A minibinder for DNA polymerase III subunit delta

The binder covers a patch near the C-terminus of DNA polymerase III subunit delta from Aminobacterium, where helices and loops present methionine, leucine and aromatic side chains alongside several charged ones. All structures and outcomes here come from computation, and none has been measured.

Target sequence: MPALPTFITSSLMWLELKKALEKDSFPQSLSLMAPKQYQNDIVLAVARYILCENKNACGECLSCRSWHEELHPDLIQLGSLEKAPGIEECREGVMELSLSPVVSSRRLIVIYSAHALSLPAANSLLKIVEEPPERGAIIFMREAENFLPTLKSRCWNLSVVEEESVKQEKIPTSENEWKKWFERTSSMSAEEMDKQLLSWEAWAFEAKEFTLASHIDKLRLISESRKLSAGMMIDLILLALKEGFSFEYVFDNLW

Starting binder: NIYEDLFREFVREIASSIIAVKEDPSEETLEEAIEAVEESYSEAYDRFEEIAEDNGDDEDIEFILAFAKFFLDFAIPYLKELAQ

Predicted starting complex, target first:
Amino acid sequence: MPALPTFITSSLMWLELKKALEKDSFPQSLSLMAPKQYQNDIVLAVARYILCENKNACGECLSCRSWHEELHPDLIQLGSLEKAPGIEECREGVMELSLSPVVSSRRLIVIYSAHALSLPAANSLLKIVEEPPERGAIIFMREAENFLPTLKSRCWNLSVVEEESVKQEKIPTSENEWKKWFERTSSMSAEEMDKQLLSWEAWAFEAKEFTLASHIDKLRLISESRKLSAGMMIDLILLALKEGFSFEYVFDNLW
Amino acid sequence: NIYEDLFREFVREIASSIIAVKEDPSEETLEEAIEAVEESYSEAYDRFEEIAEDNGDDEDIEFILAFAKFFLDFAIPYLKELAQ
């Protein structure tokens, strides 16, 4: 069994998956968000559990002995880490999932790069996600939040993030740079806003701009409280960081 | 929602006033900026108060009102600092 990093094996995602398998309550439609470099290993680890007769990757049952490296008769893999499957590949996968298992009690389809599915490809999967074959299981692998809402609402959604070093990003300093930043915010989630502020704060600390870092930290805490909408946070960021309005006393008295 | 739009309008008025004073730090521009910020707060407060009465004790509305009040209290001194 491939060795997964501890941040994955100790994650809520991994623990909930194992708990569900032990209780024989594993949902048939699943979406897993994880860093790209670990997704293949995660897929193989989860597949060994799902396709095992004992649901514990025992290594001894007929299904477990039917693995040939990364291939299994009851494992269907669509797309790749770099590219979502097209509509025809999705249709073929749906037909294969509808067939009876070969050596396992279940068949498993894995769709890579699900955040990048085209609307026609995603639509071709809606019915099987809503009404999967009795012995079928479906996993969408993705690395981003931009998963089609119609699929997301029909899946058990789990995620794991690597808590490695924070990527530093310099704050905008010109009108044009602020304009480009503002244009990106139309698609920015609350979580992406938190990451943006954290990356600016990390840069400010490294640059020894400690007053700026303090202001960014206060904005980050306000954003994380979720008391302001994303739009309100955008306006607040522009006021504080672009126009220079100080939050030092505001935060101490407000919070 | 409606309290969000009112809050954002007020914050944007503060930003517009800051820009105006930065571009022309005259006493006339400062007085106009202060009046615009105060009028915008008063209008937003009246509207928030109406929304609060209609919806009872909404914790988010109370937070927004307190937050707007803090901005008013610090925006005017900041505008005066910019004009100096």

The binder has 84 residues, so every residue numbered above 200 is the target's. Binder helix 1 runs from Ser229 past Asp235 to Glu243, while helix 3 lays aromatic rings across Leu228, Phe245, Val250 and their neighbours. Each mutant is made from the baseline, the best design so far, and compared with it.

The first change is Ile14 to Val, at a helix 1 position resting against Leu239. The mutant ranks lower and is dropped. It cannot be placed reliably on the target, so lost hydrophobic contact from the shorter side chain is only a guess at the cause.

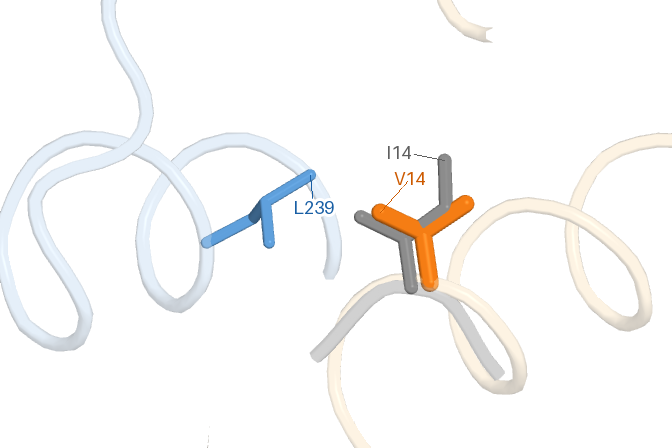
Ile14 to Val beside Leu239, with the old side chain gray, the new one orange and the target's residues blue. In every panel, a dashed line is a polar contact in that particular model; the text goes by what most predictions agree on, which may be fewer bonds.

Next come Ala15 to Arg on helix 1 and Phe74 to Tyr on helix 3. The alanine just grazes Leu239, and the phenylalanine touches Phe245, Tyr249 and Val250. The pair is predicted to boost binding and enters the baseline. Arg15 reaches Leu238 and forms a salt bridge with Glu243, despite the like charge of nearby Lys242. Tyr74 keeps its aromatic partners but leaves Val250, and elsewhere Asp60 pairs with Lys227. The new salt bridges may explain the gain, though neither change is tested alone.

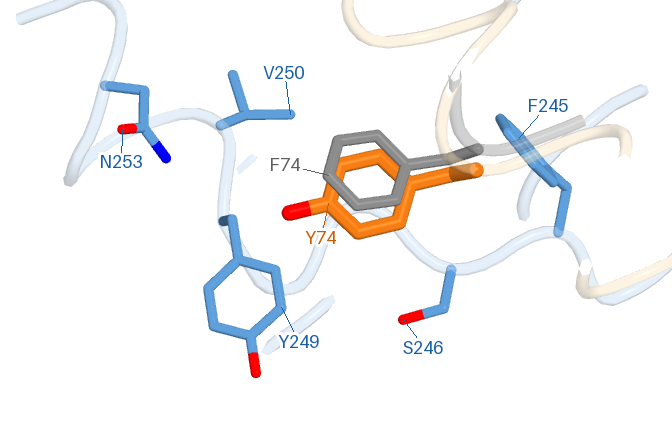
Phe74 to Tyr, with Phe245, Tyr249 and Val250.

Arg8 to Lys is combined with Phe63 to Tyr. On helix 1, Arg8 hydrogen-bonds to the Gly231 backbone, lies against Met232 and forms a salt bridge with Asp235; on helix 3, Phe63 touches Lys227 and Trp255. The predicted effect is negative, so the baseline stands. Lys8 retains only Met232, and Tyr63 only Lys227. Lysine apparently cannot bridge backbone and carboxylate as the broad guanidinium does, but either change could be responsible.

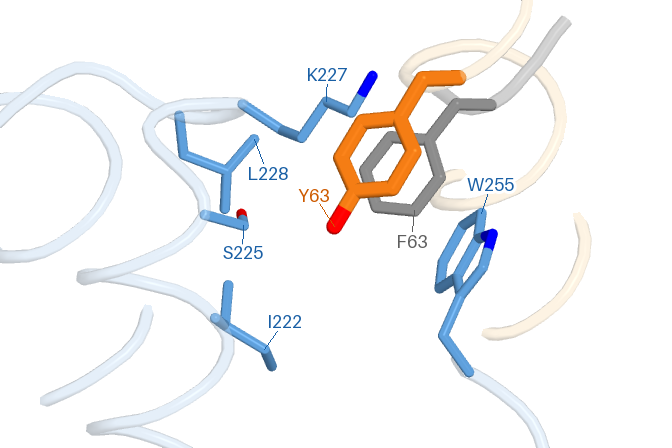
Phe63 to Tyr, with Lys227, Leu228 and Trp255.

Lys22 to Leu replaces a helix 1 residue that holds Glu243 by both a backbone hydrogen bond and a salt bridge. This mutant is expected to be a much weaker binder and is set aside. Its placement is uncertain, but leucine can make neither polar interaction, which is the likely problem.

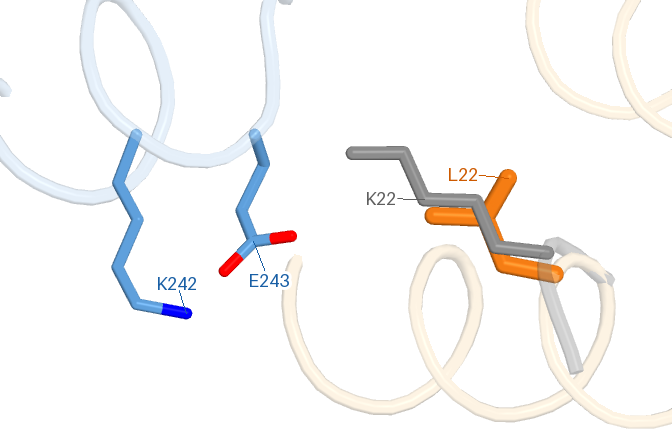
Lys22 to Leu, near Lys242 and Glu243.

Arg8 to Asp alters the side chain facing Gly231, Met232 and Asp235. It is predicted to diminish binding sharply and is not kept. Asp8 still touches Met232, but the hydrogen bond and salt bridge are gone, and its carboxylate probably repels Asp235. Glu4 also loses its hydrogen bond to Ser229.

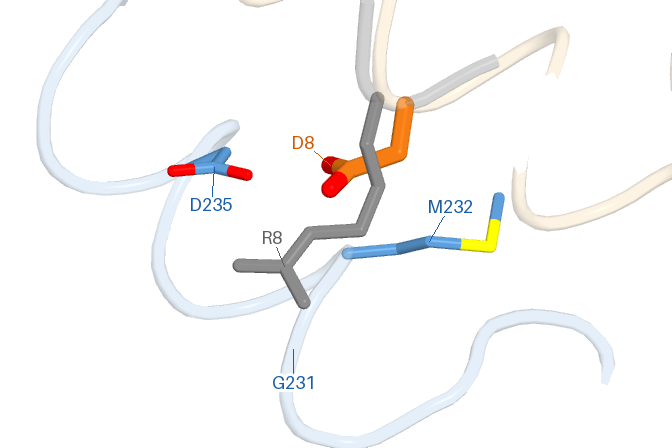
Arg8 to Asp, with Gly231, Met232 and Asp235.

Lys22 to Arg returns to the partner of Glu243. The ranking is essentially unchanged, and lysine stays. Arginine makes the same hydrogen bond and salt bridge, suggesting that either long, positive side chain serves here.

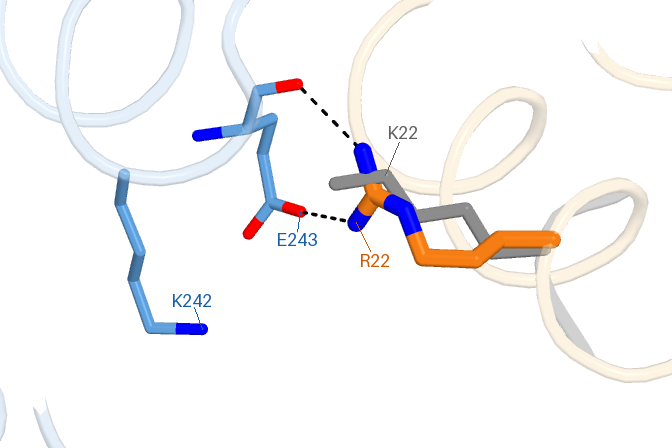
Lys22 to Arg, near Lys242 and Glu243.

Arg8 to Gln comes with Phe71 to Trp. The arginine engages Gly231, Met232 and Asp235, while Phe71, on helix 3, sits among Leu236, Leu239, Phe245 and Phe247. The mutant is far inferior by the score and is discarded. No dependable model of the complex emerges. Glutamine lacks the charge for a salt bridge and tryptophan may crowd its site, but the effects cannot be separated.

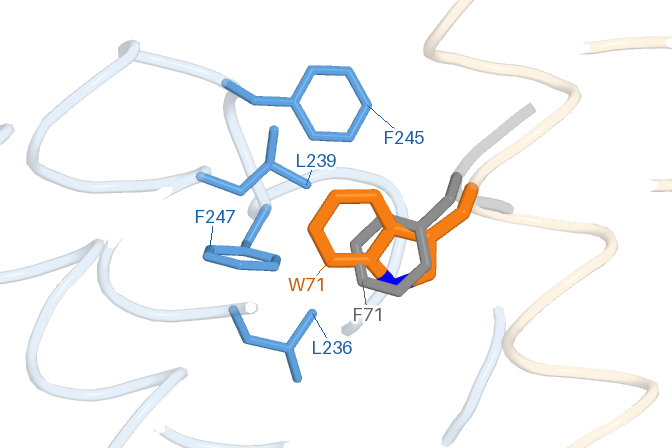
Phe71 to Trp, among Leu236, Leu239, Phe245 and Phe247.

Leu6 to Pro and Glu9 to Ser affect two early helix 1 residues, neither in lasting contact with the target. The mutant ranks higher and becomes the baseline. The new residues make no consistent contact either, but the binder's Asn1 now hydrogen-bonds to the Lys227 backbone and touches Met232. Perhaps the start of the helix shifts, an indirect effect that cannot be assigned to one change.

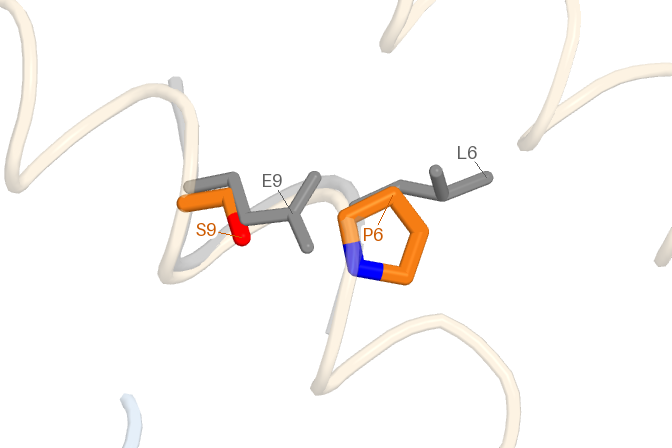
Leu6 to Pro and Glu9 to Ser, with no target residue close enough to draw.

Glu4 to Gln changes a helix 1 residue that hydrogen-bonds to Ser229 and leans on Met232. The predicted effect is strongly negative, so glutamate remains. Gln4 still bonds to Ser229 and adds hydrogen bonds to the Lys227 and Ser229 backbones, but it leaves Met232, Asn1 loses its hold, and Phe7 parts from Leu228. Glutamine may displace the binder's N-terminus, costing more than its own bonds return.

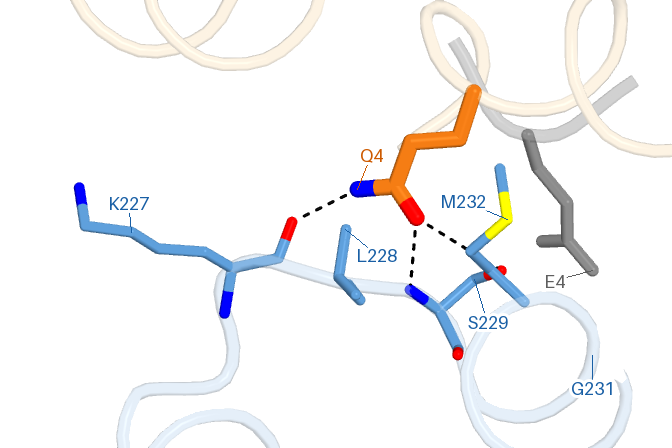
Glu4 to Gln, with Lys227, Ser229 and Met232.

Further along helix 1, Ile19 to Tyr replaces a side chain lying against Glu243. This mutant ranks far lower and is dropped. Tyr19 finds no stable partner, and Phe7 loses Leu228. The ring may fit poorly, though the contacts hardly explain so large a fall.

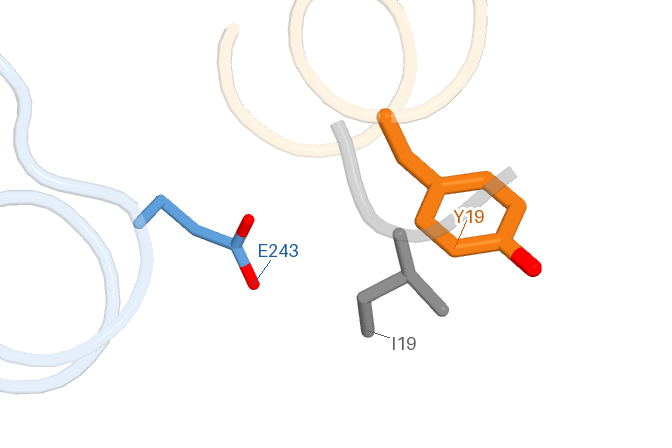
Ile19 to Tyr, beside Glu243.

Val11 to Tyr changes a helix 1 residue tucked against Asp235 and Leu239. A much weaker binder is expected, and valine stays. Tyr11 touches Met232 instead, and Asn1 comes off the target. The ring is probably too large for the space valine fills.

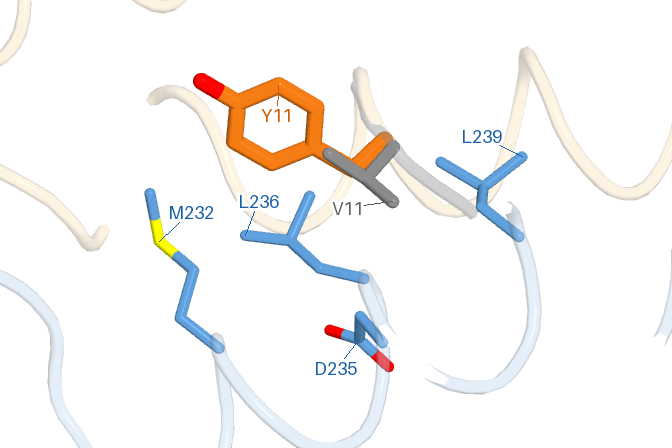
Val11 to Tyr, with Met232, Asp235, Leu236 and Leu239.

Phe71 to Leu replaces a ring that, in the current baseline, contacts Leu236, Phe245 and Phe247. It is predicted to boost binding greatly and is carried forward. Leu71 itself touches only Phe245, but Ile14 now reaches Phe245 and Phe67 reaches Phe247, while Phe7 leaves Leu228. A smaller hydrophobic residue may let its neighbours settle closer, which would also fit the poor showing of the tryptophan-containing mutant.

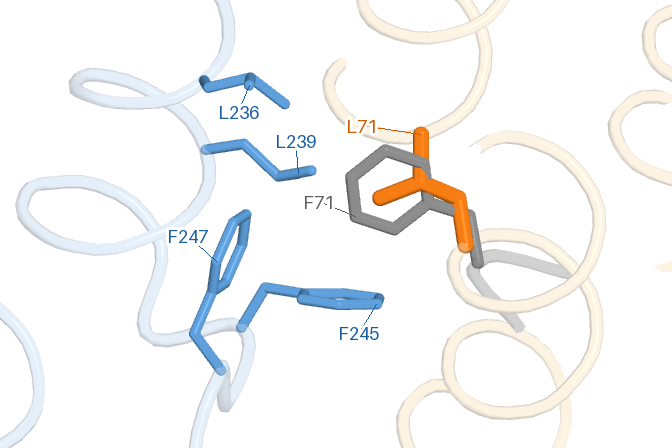
Phe71 to Leu, among Leu236, Leu239, Phe245 and Phe247.

Glu4 to Val is paired with Arg8 to Asn. Both old residues touch Met232, with Glu4 bonded to Ser229 and Arg8 to Gly231 and Asp235. By the score the mutant is far inferior, leaving the baseline in place. The replacements keep only Met232, and Asn1 loses its contacts. The missing polar interactions are the likely cause, with each change's share unknown.

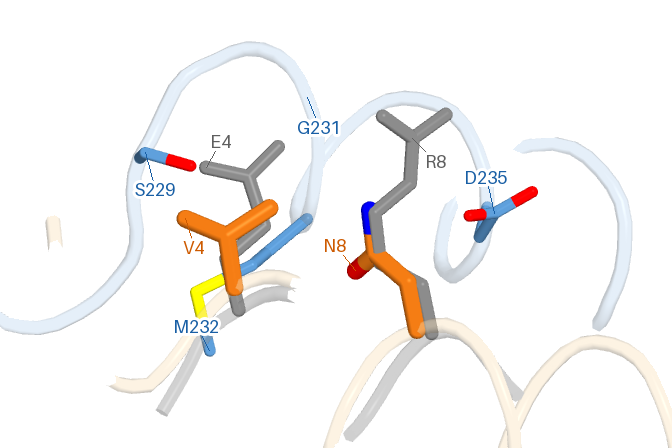
Glu4 to Val and Arg8 to Asn, with Ser229, Gly231, Met232 and Asp235.

Arg8 to Tyr, at the position facing Gly231, Met232 and Asp235, is made together with Leu71 to Phe, at the position touching Phe245. The predicted effect is strongly negative, and neither is kept. The modelled arrangement is too uncertain to read contacts from. Restoring phenylalanine undoes an earlier gain, so the loss cannot be blamed on Tyr8 alone.

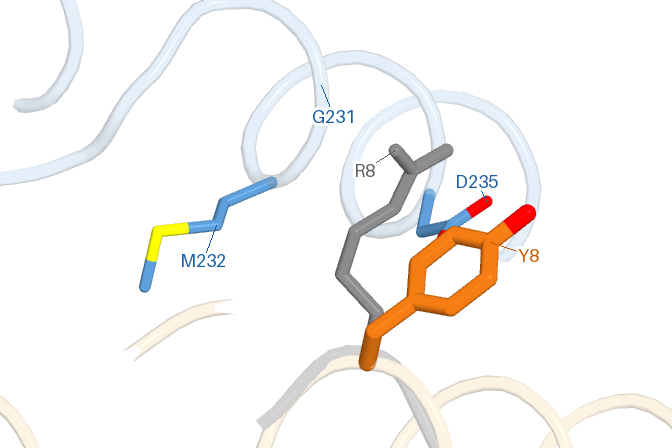
Arg8 to Tyr, laid onto the earlier design's pose, with Gly231, Met232 and Asp235.

Phe63 to Leu replaces a ring now touching Lys227, Leu228, Leu254 and Trp255. The predicted effect is about neutral, and the baseline keeps phenylalanine. Leu63 retains Lys227 and Trp255, suggesting that the ring's other contacts add little.

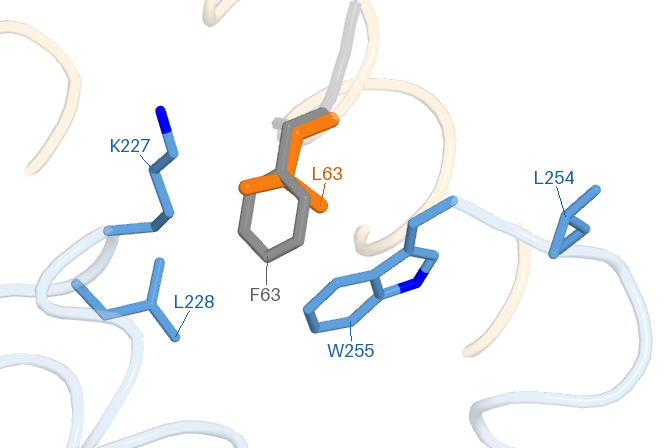
Phe63 to Leu, with Lys227, Leu228, Leu254 and Trp255.

The best design overall carries Leu6 to Pro, Glu9 to Ser, Ala15 to Arg, Phe71 to Leu and Phe74 to Tyr. It ranks far higher than the start, and its interface is predicted with confidence.

Final binder: NIYEDPFRSFVREIRSSIIAVKEDPSEETLEEAIEAVEESYSEAYDRFEEIAEDNGDDEDIEFILAFAKFLLDYAIPYLKELAQ

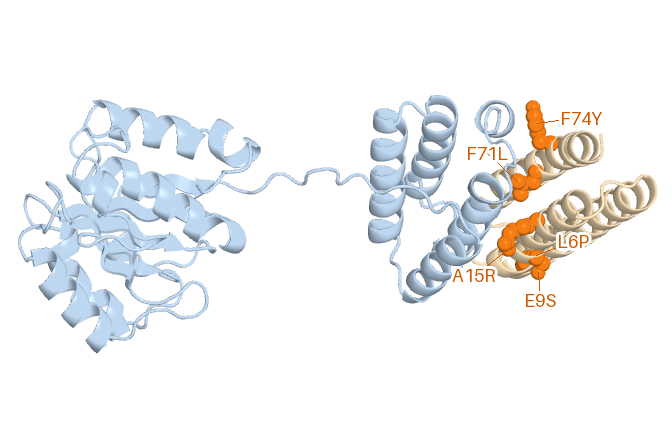
The whole final complex, with the target pale blue, the binder pale orange and the side chains that differ from the start as orange spheres.

The predictions favor a binder that matches this target's polar groups along helix 1: Glu4 at Ser229, Arg8 and Arg12 at Asp235, and Arg15 with either lysine or arginine at position 22 around Glu243. Between them, they favor the branched aliphatic residues Val11, Ile14 and Ile19. On helix 3, Phe67, Phe70, Tyr74 and Tyr78 cover the hydrophobic surface, with leucine preferred at position 71 and either leucine or phenylalanine accepted at 63. Arg15 and Tyr74 are supported only as a pair, as are Pro6 and Ser9, and positions 12, 67, 70 and 78 only by their modelled contacts. The predictions argue against removing the charge at 4 or 22, shortening Ile14, putting tyrosine at 11 or 19, or using an aromatic ring at 71. They also favor leaving Arg8 alone, since every mutant that replaces it ranks lower, although only aspartate is tested by itself.